The target was an NTF2-related export protein from Caenogastropoda.

Target sequence: MAPPEPELKDKAEQADQAAKAFSDLYYEYFDKKRHAIKNLYHDSANLIWNGRAVSGKDAIVKFLEELPTSYTNLSSLDSQPVTESAFEGQTTVVVSTFGLVKYQDNKTQSFYQTFILSSQANVWKIVSDNYRFLEASSGAGT

Starting minibinder sequence: VDSDDEDIERFLSFIHMLFDAILSGNIKSSLKDLEDKLEEIRRSGMDPSIYKRLKKAFESVKRRAQ

Modelled complex:
């Protein structure tokens, strides 16, 4: 029996709207209320920050709170829902963001960030966070 | 302080519920449950600016599902 909806793209557009809400909340808290960002992370989350691994929610939150005050402008977002497989039928989503960030008095930098979100007790939490600056190869940053 | 914790938890709980409905193809059949949950969250006293974000996300999904 064919489903009533003809295409996956309608679901993808809806998913992008939900993922945008998550991302907007994330960066608002990251920029303005970083102390509360702890509530977005799974207890066992992992962060890779420009190749540095940080394991566990408490360590991640501490690492992020030590970063300077930031201003983030998102340029684009993409989301890819992952079918239930190894996670007991729980929803898993990959959210990728691209944009500009300015840390305090530093130059504005391009960044790319990938979140893996999974539910914990029916609440979405970040289980994996990968963050990279996207550098033009200027060579001035010594 | 604790109110930010509750607001984020409720926000992420709703976003999870919304995402689950999207992926199941059940937005239309879930509208009442989603609207009831959103009203419950509003009554909980969530920060109006955060609630507005949540409501905007729901309305955007609802519009695209019609």
């Amino acid at each position: 029996m064919a489903p009533p909806e003809p295409e996956l793209k309608d679901k993808a557009e809806q998913a992008d709207q939900a993922a945008k809400a998550f991302s907007d909340l994330y960066y608002e808290y990251f920029d303005k209320k970083r102390h509360a960002i702890k509530n977005l992370y799974h207890d066992s989350a992992n962060l890779i920050w420009n190749g540095r691994a940080v394991s566990g929610k408490d360590a991640i939150v501490k690492f992020l709170e030590e970063l300077p005050t930031s201003y983030t402008n998102l340029s684009s977002l993409d989301s890819q829902p992952v079918t239930e497989s190894a996670f007991e039928g729980q929803t898993t989503v990959v959210v990728s963001t691209f944009g500009l960030v300015k840390y305090q008095d530093n130059k504005t930098q391009s960044f790319y960030q990938t979140f893996i979100l999974s539910s914990q007790a029916n609440v979405w939490k970040i289980v994996s966070d990968n963050y990279r600056f996207l550098e033009a190869s200027s060579g001035a940053g010594t | 302080v604790d109110s930010d914790d509750e607001d984020i938890e409720r926000f992420l709980s709703f976003i999870h519920m919304l995402f689950d409905a999207i992926l199941s193809g059940n937005i239309k059949s879930s509208l009442k449950d989603l609207e009831d949950k959103l009203e419950e969250i509003r009554r909980s006293g969530m920060d109006p600016s955060i609630y507005k974000r949540l409501k905007k996300a729901f309305e955007s999904v609802k519009r695209r599902a019609q």

All structures and binding changes were computed, not measured, and reflect how a structure prediction model rated each interface.

## Candidate 1: Phe11 and Ser13

The binder's first helix received two swaps, Phe11 to Gln and Ser13 to Met. Phe11 had rested against target Ala21 and Leu25, while Ser13 only grazed target Asn122. Predicted affinity fell sharply, and the starting design remained the incumbent. The candidate could not be placed reliably. Putting a polar amide on a hydrophobic patch was a plausible cause, although the swaps were not tested separately.

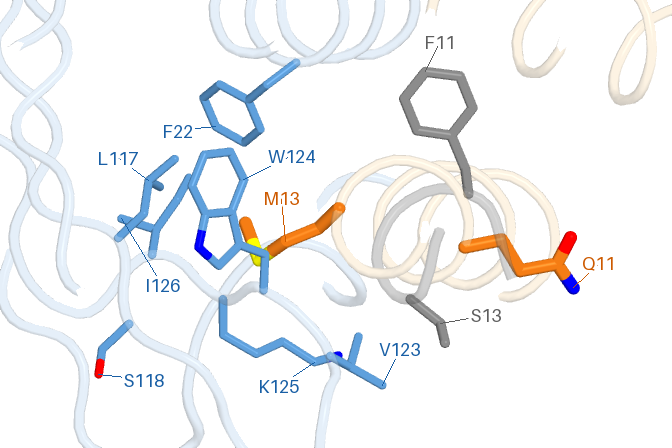
Phe11 to Gln and Ser13 to Met are overlaid on the earlier pose, with old side chains gray, new ones orange and target residues, including Phe22 and Trp124, blue. Only one of the repeated predictions is pictured each time, with dashes for its possible hydrogen bonds; the text counts only contacts that most of the models share.

## Candidate 2: Asp5 and Phe11

Asp5 to Ile replaced a first-helix residue hydrogen-bonded to target Asn39, and Phe11 to Tyr added a hydroxyl to the ring. Predicted binding was essentially unchanged, and neither swap was kept. Ile5 touched Asn39 without the hydrogen bond, while Tyr11 preserved the ring's packing and bonded to the backbone of target Ala21. The loss and gain may have offset each other.

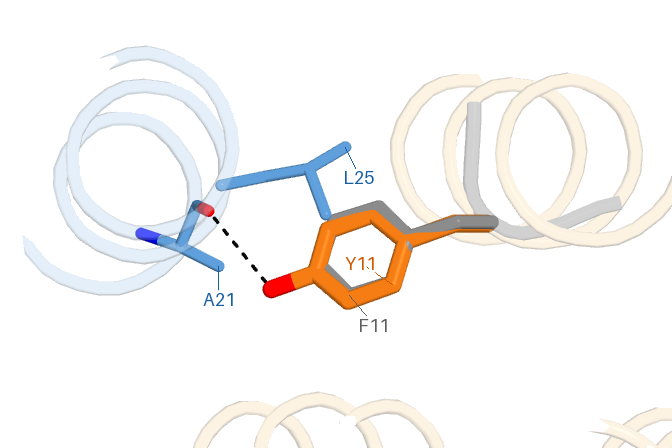
Phe11 to Tyr is shown beside target Ala21 and Leu25.

## Candidate 3: Asp4 and Phe11

Asp4 to Glu lengthened a first-helix side chain salt-bridged to target Lys33, and Phe11 to Leu removed the ring lying on target Ala21 and Leu25. The pair was predicted to impair binding and was discarded. Glu4 touched Lys33 without the salt bridge, and Leu11 met target Leu25 and Tyr29 but no longer Ala21. Either loss could have been responsible.

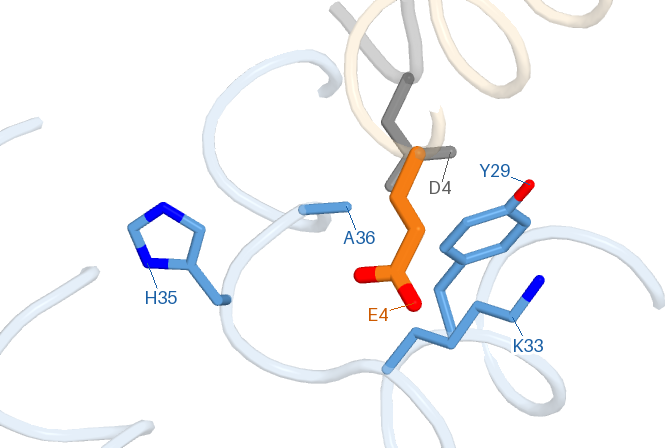
Asp4 to Glu is shown with target Tyr29, Lys33, His35 and Ala36.

## Candidate 4: Ile22 and Asp47

Ile22 to Phe altered a first-helix residue nestled against target Lys11, Gln14 and Ala15, while Asp47 to Gln altered a loop residue salt-bridged to target Lys33. Predicted affinity fell, so the incumbent stood. Phe22 lost touch with Lys11, and Gln47 offered Lys33 a neutral hydrogen bond. The bulkier ring or the missing charge may have accounted for the decline.

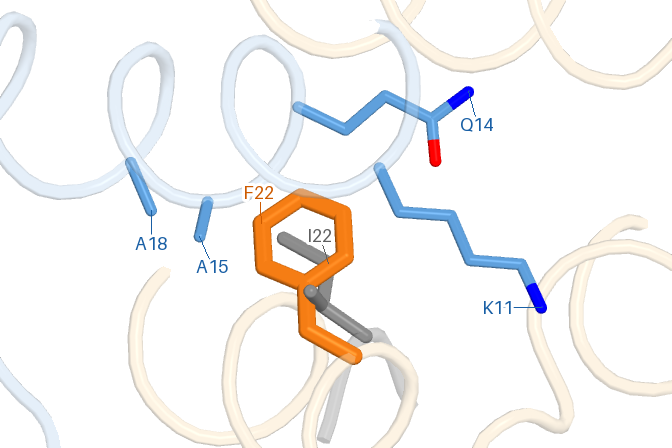
Ile22 to Phe is shown among target Lys11, Gln14, Ala15 and Ala18.

## Candidate 5: Leu18, Asp20 and Arg53

Leu18 to Pro and Asp20 to Asn changed first-helix residues that brushed target Ala18 and Thr91, respectively. Arg53 to Lys changed a third-helix residue salt-bridged to target Asp24 and Glu28. The combination was predicted to diminish binding greatly and was dropped. No dependable bound arrangement emerged. Proline, which cannot donate a backbone hydrogen bond, may have disrupted the main binding helix.

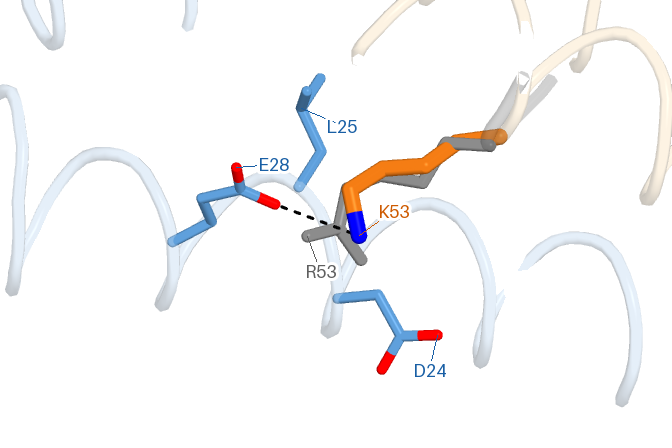
Arg53 to Lys is shown near target Asp24, Leu25 and Glu28.

## Candidate 6: Leu23

Leu23 to Met was a lone swap late in the first helix, where leucine touched target Pro81 and hydrogen-bonded through its backbone to target Lys11. It was predicted to improve binding, and this candidate became the incumbent. Met23 kept the same partners, so the contacts did not explain the gain, though flexible methionine may have fitted the surface more comfortably.

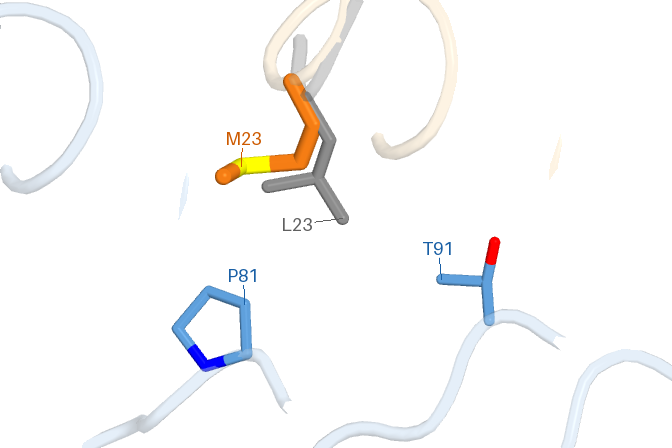
Leu23 to Met is shown beside target Pro81 and Thr91.

## Candidate 7: Glu9, Leu12 and Ile22

Glu9 to Trp, Leu12 to Lys and Ile22 to Met all lay in the first helix. On the target, Glu9 had paired with Lys125 and touched Val123, Leu12 had met Phe22, Leu40 and Val123, and Ile22 had met Lys11, Gln14 and Ala15. Predicted affinity fell steeply, and the incumbent was retained. With no trustworthy placement, the cause was uncertain, but burying lysine's charge among hydrophobic residues was a likely contributor.

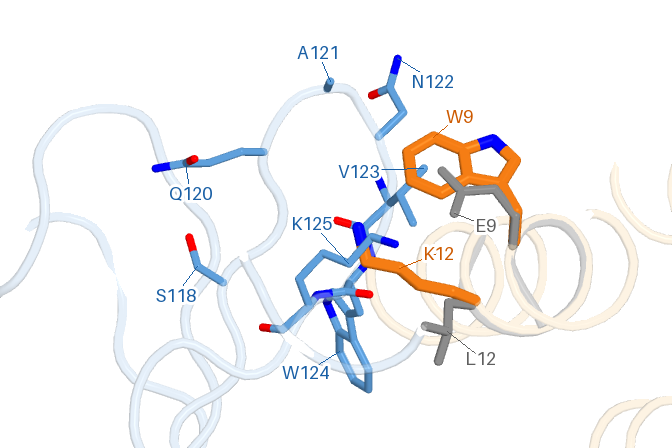
Leu12 to Lys and Glu9 to Trp are overlaid on the earlier pose near target Val123, Trp124 and Lys125.

## Candidate 8: Leu12

Leu12 to Met changed only the residue facing target Phe22, Leu40 and Val123. Predicted affinity held roughly steady, and leucine stayed. Met12 kept Phe22 and Leu40 and reached target Trp124, with a hydrogen bond between their backbones, while binder Glu9 lost its salt bridge. The site appeared to tolerate another hydrophobic side chain of similar size.

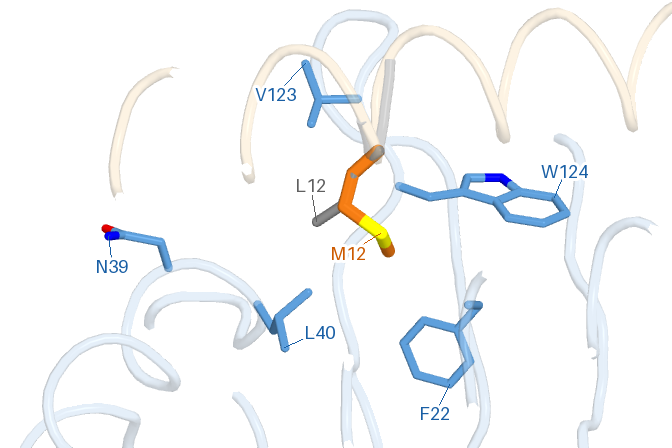
Leu12 to Met is shown among target Phe22, Leu40, Val123 and Trp124.

## Candidate 9: Val1 and Arg64

Val1 to Gln changed the binder's first residue, which had no lasting target contact, and Arg64 to Leu changed a third-helix residue lying against target Glu13 and Gln17. Predicted affinity rose, and both swaps were carried forward. Gln1 remained unengaged, while Leu64 settled against target Glu13 and Gln14. Leucine may have suited the carbon stems of these polar side chains, although its effect was not isolated.

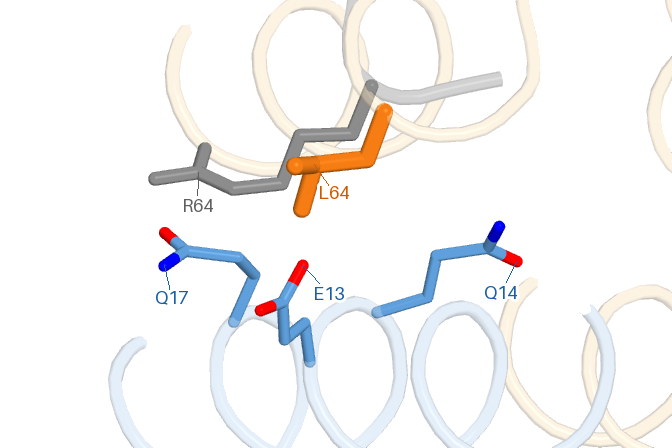
Arg64 to Leu is shown with target Glu13, Gln14 and Gln17.

## Candidate 10: Leu12 and Ile15

Leu12 to Arg and Ile15 to Tyr enlarged two first-helix residues. In the incumbent, Leu12 touched target Leu40 and Val123, and Ile15 touched target Trp124. The swaps were predicted to impair binding severely and were rejected. Arg12 additionally reached target Trp124 and Lys125, while Tyr15 met target Ala18, Ala21 and Phe22, bonding to the Phe22 backbone. Binder Glu9 lost its salt bridge. Charge and bulk on a hydrophobic surface probably outweighed the added contacts.

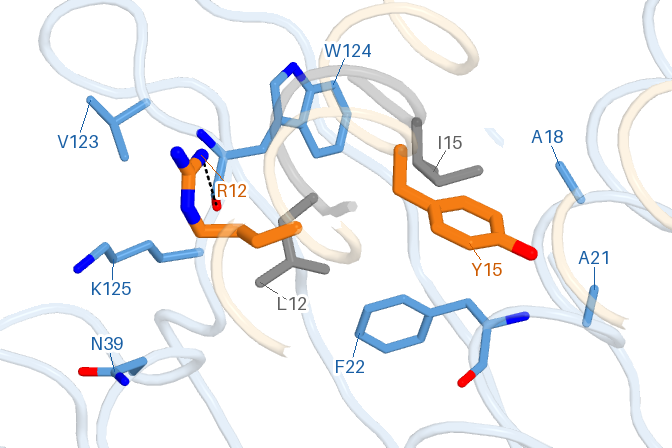
Leu12 to Arg and Ile15 to Tyr are shown with target Ala18, Phe22, Trp124 and Lys125.

## Candidate 11: Asp7, Phe19 and Ile22

The first helix next received Asp7 to Lys, Phe19 to Ile and Ile22 to Asp. On the target, Asp7 had skimmed Tyr29, Phe19 had sat among Ala15, Pro81, Thr91, Val93 and Trp124, and Ile22 had touched Lys11 and Gln14. A large fall in predicted affinity left the incumbent in place. The complex could not be modelled with confidence, but shrinking the aromatic residue and adding a nearby carboxylate plausibly undermined hydrophobic packing.

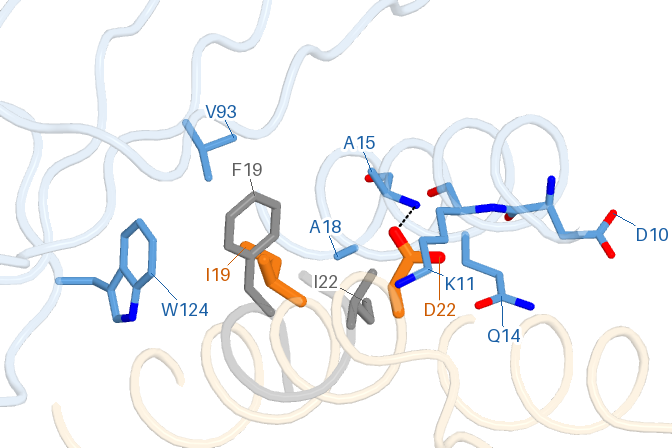
Phe19 to Ile and Ile22 to Asp are shown near target Lys11, Gln14, Val93 and Trp124.

## Candidate 12: Ile15, Arg53 and Leu64

Ile15 to Pro, Arg53 to Gly and Leu64 to Glu came together. Ile15 had touched target Trp124, Arg53 had paired with target Asp24 and Glu28, and Leu64 had rested on target Glu13 and Gln14. The set was predicted to diminish binding greatly and was not kept. Pro15 met target Ala21, Phe22, Leu25 and Trp124, Gly53 scarcely reached Asp24, and Glu64 lay near target Asp10. Helix destabilization by proline and glycine, and repulsion between the acids, could all have contributed.

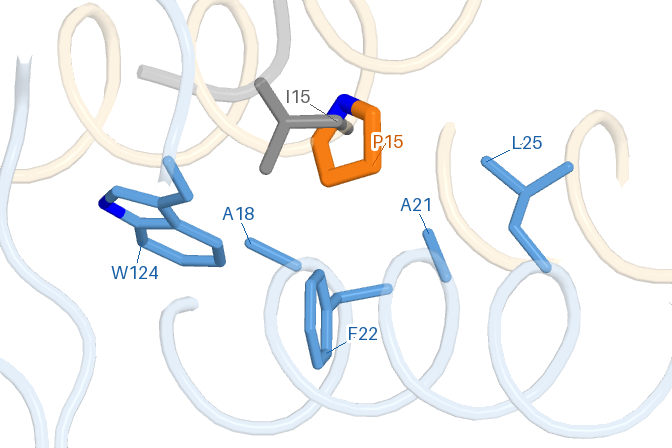
Ile15 to Pro is shown among target Ala21, Phe22, Leu25 and Trp124.

## Candidate 13: Phe19, Ile27 and Arg53

Phe19 to Ile again removed the ring from its pocket, now alongside Ile27 to Tyr, at a second-helix position grazing target Gln14, and Arg53 to Ala, at the position paired with target Asp24 and Glu28. Predicted affinity fell far below that of the incumbent, which stayed. On the target, Ile19 reached only Ala18 and Trp124, Tyr27 brushed Lys11, and Ala53 touched Ala21. An underfilled pocket would fit both candidates carrying Ile19, though neither isolated it.

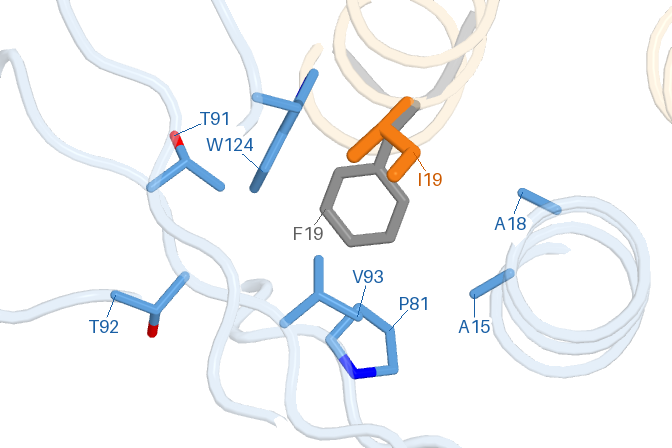
Phe19 to Ile is shown among target Ala15, Pro81, Val93 and Trp124.

## Candidate 14: Lys55

Lys55 to Arg altered a third-helix residue with no persistent target partner. Predicted binding stayed about level, and the swap was left behind. Arg55 likewise found no partner, so preserving the charge away from the interface presumably mattered little.

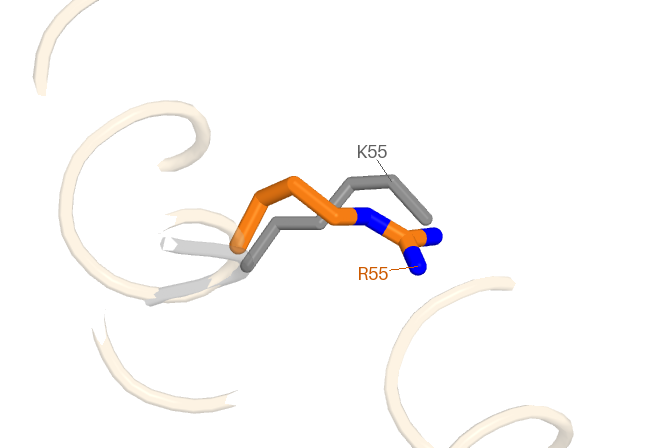
Lys55 to Arg is shown with no target residue close enough to draw.

## Candidate 15: His16, Arg53 and Ser60

His16 to Ser shortened a first-helix residue that touched target Ser119, Asn122, Val123 and Trp124 and bonded to the Asn122 backbone. In the third helix, Arg53 to Ile replaced the partner of target Asp24 and Glu28, and Ser60 to Gly that of target Gln17. Together they were predicted to boost binding, and all three entered the incumbent.

Ser16 hydrogen-bonded to the backbone of target Trp124, Ile53 lay against target Ala21 and Asp24, and Gly60 hardly reached Gln17. Binder Leu12, Leu18 and Phe19 gained contacts with target Lys125, Ala18 and Leu117, respectively, although Glu9 lost its salt bridge. Smaller side chains may have let the helices settle closer, but no single swap could be credited. The Arg53 salt bridges were evidently dispensable in this setting.

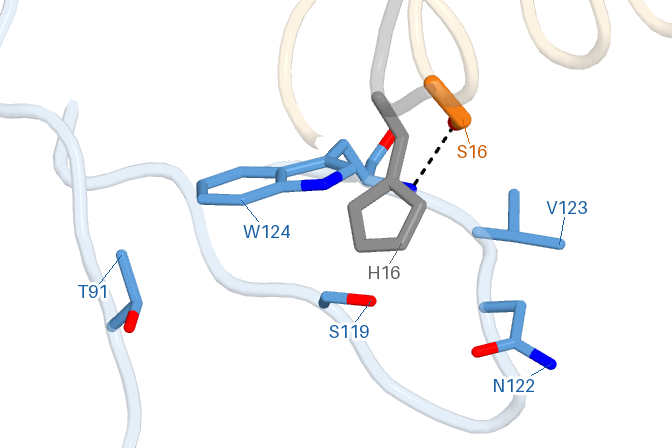
His16 to Ser is shown with target Ser119, Asn122, Val123 and Trp124.

## Candidate 16: Ile50

Ile50 to Val trimmed a third-helix residue resting on target Leu25 and Tyr29. There was no appreciable change in predicted affinity, and isoleucine was retained. Val50 kept both partners, suggesting that the extra carbon added little.

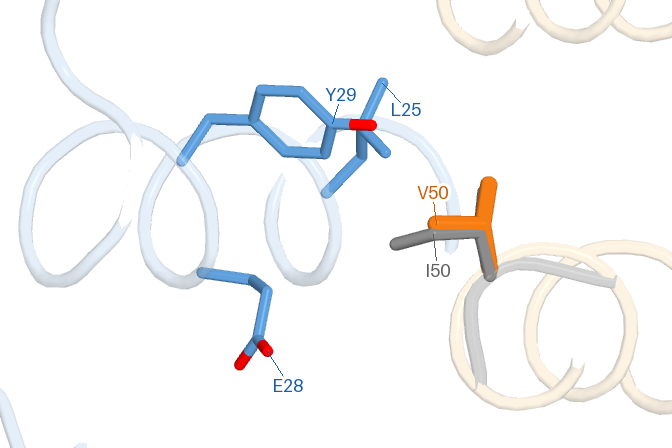
Ile50 to Val is shown beside target Leu25, Glu28 and Tyr29.

## What the predictions favored

Candidate 15 was the best design overall, with predicted affinity far above that of the start. It carried Val1 to Gln, His16 to Ser, Leu23 to Met, Arg53 to Ile, Ser60 to Gly and Arg64 to Leu.

Final sequence: QDSDDEDIERFLSFISMLFDAIMSGNIKSSLKDLEDKLEEIRRSGMDPSIYKILKKAFEGVKRLAQ

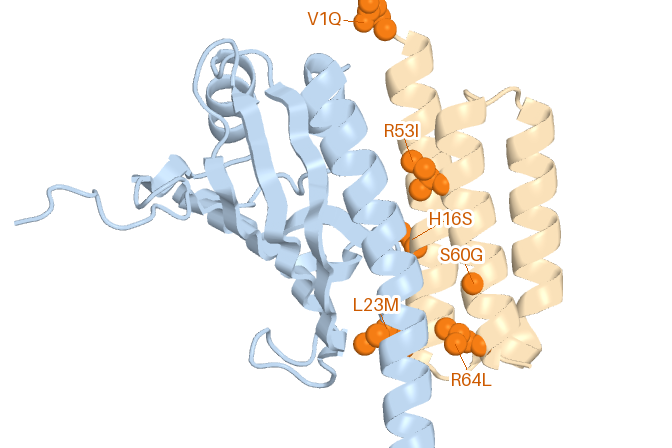
The final complex is shown with the target pale blue, the binder pale orange and side chains that differ from the start as orange spheres.

The predictions favored a hydrophobic face on the binder's first helix. This meant an aromatic ring at position 11 over target Ala21 and Leu25, leucine or methionine at 12 against target Phe22 and Leu40, and phenylalanine at 19 among target Ala18, Val93, Leu117 and Trp124. Binder Ile8, Ile15, Ile22 and Met23 completed the face, and a small Ser16 bonded to the target backbone. In the third helix, aliphatic residues at 50, 53 and 64 appeared well suited. At the edge, binder Asp4 and Asp47 paired with target Lys33, and binder Asp5 with target Lys38.

The changes to avoid were inferred from combined swaps and were therefore less certain. On the binder, they included proline within the first helix, charge at 12 or 22, an acid at 64, bulky rings at 15 or 22, loss of the rings at 11 or 19, and loss of the salt bridges to target Lys33.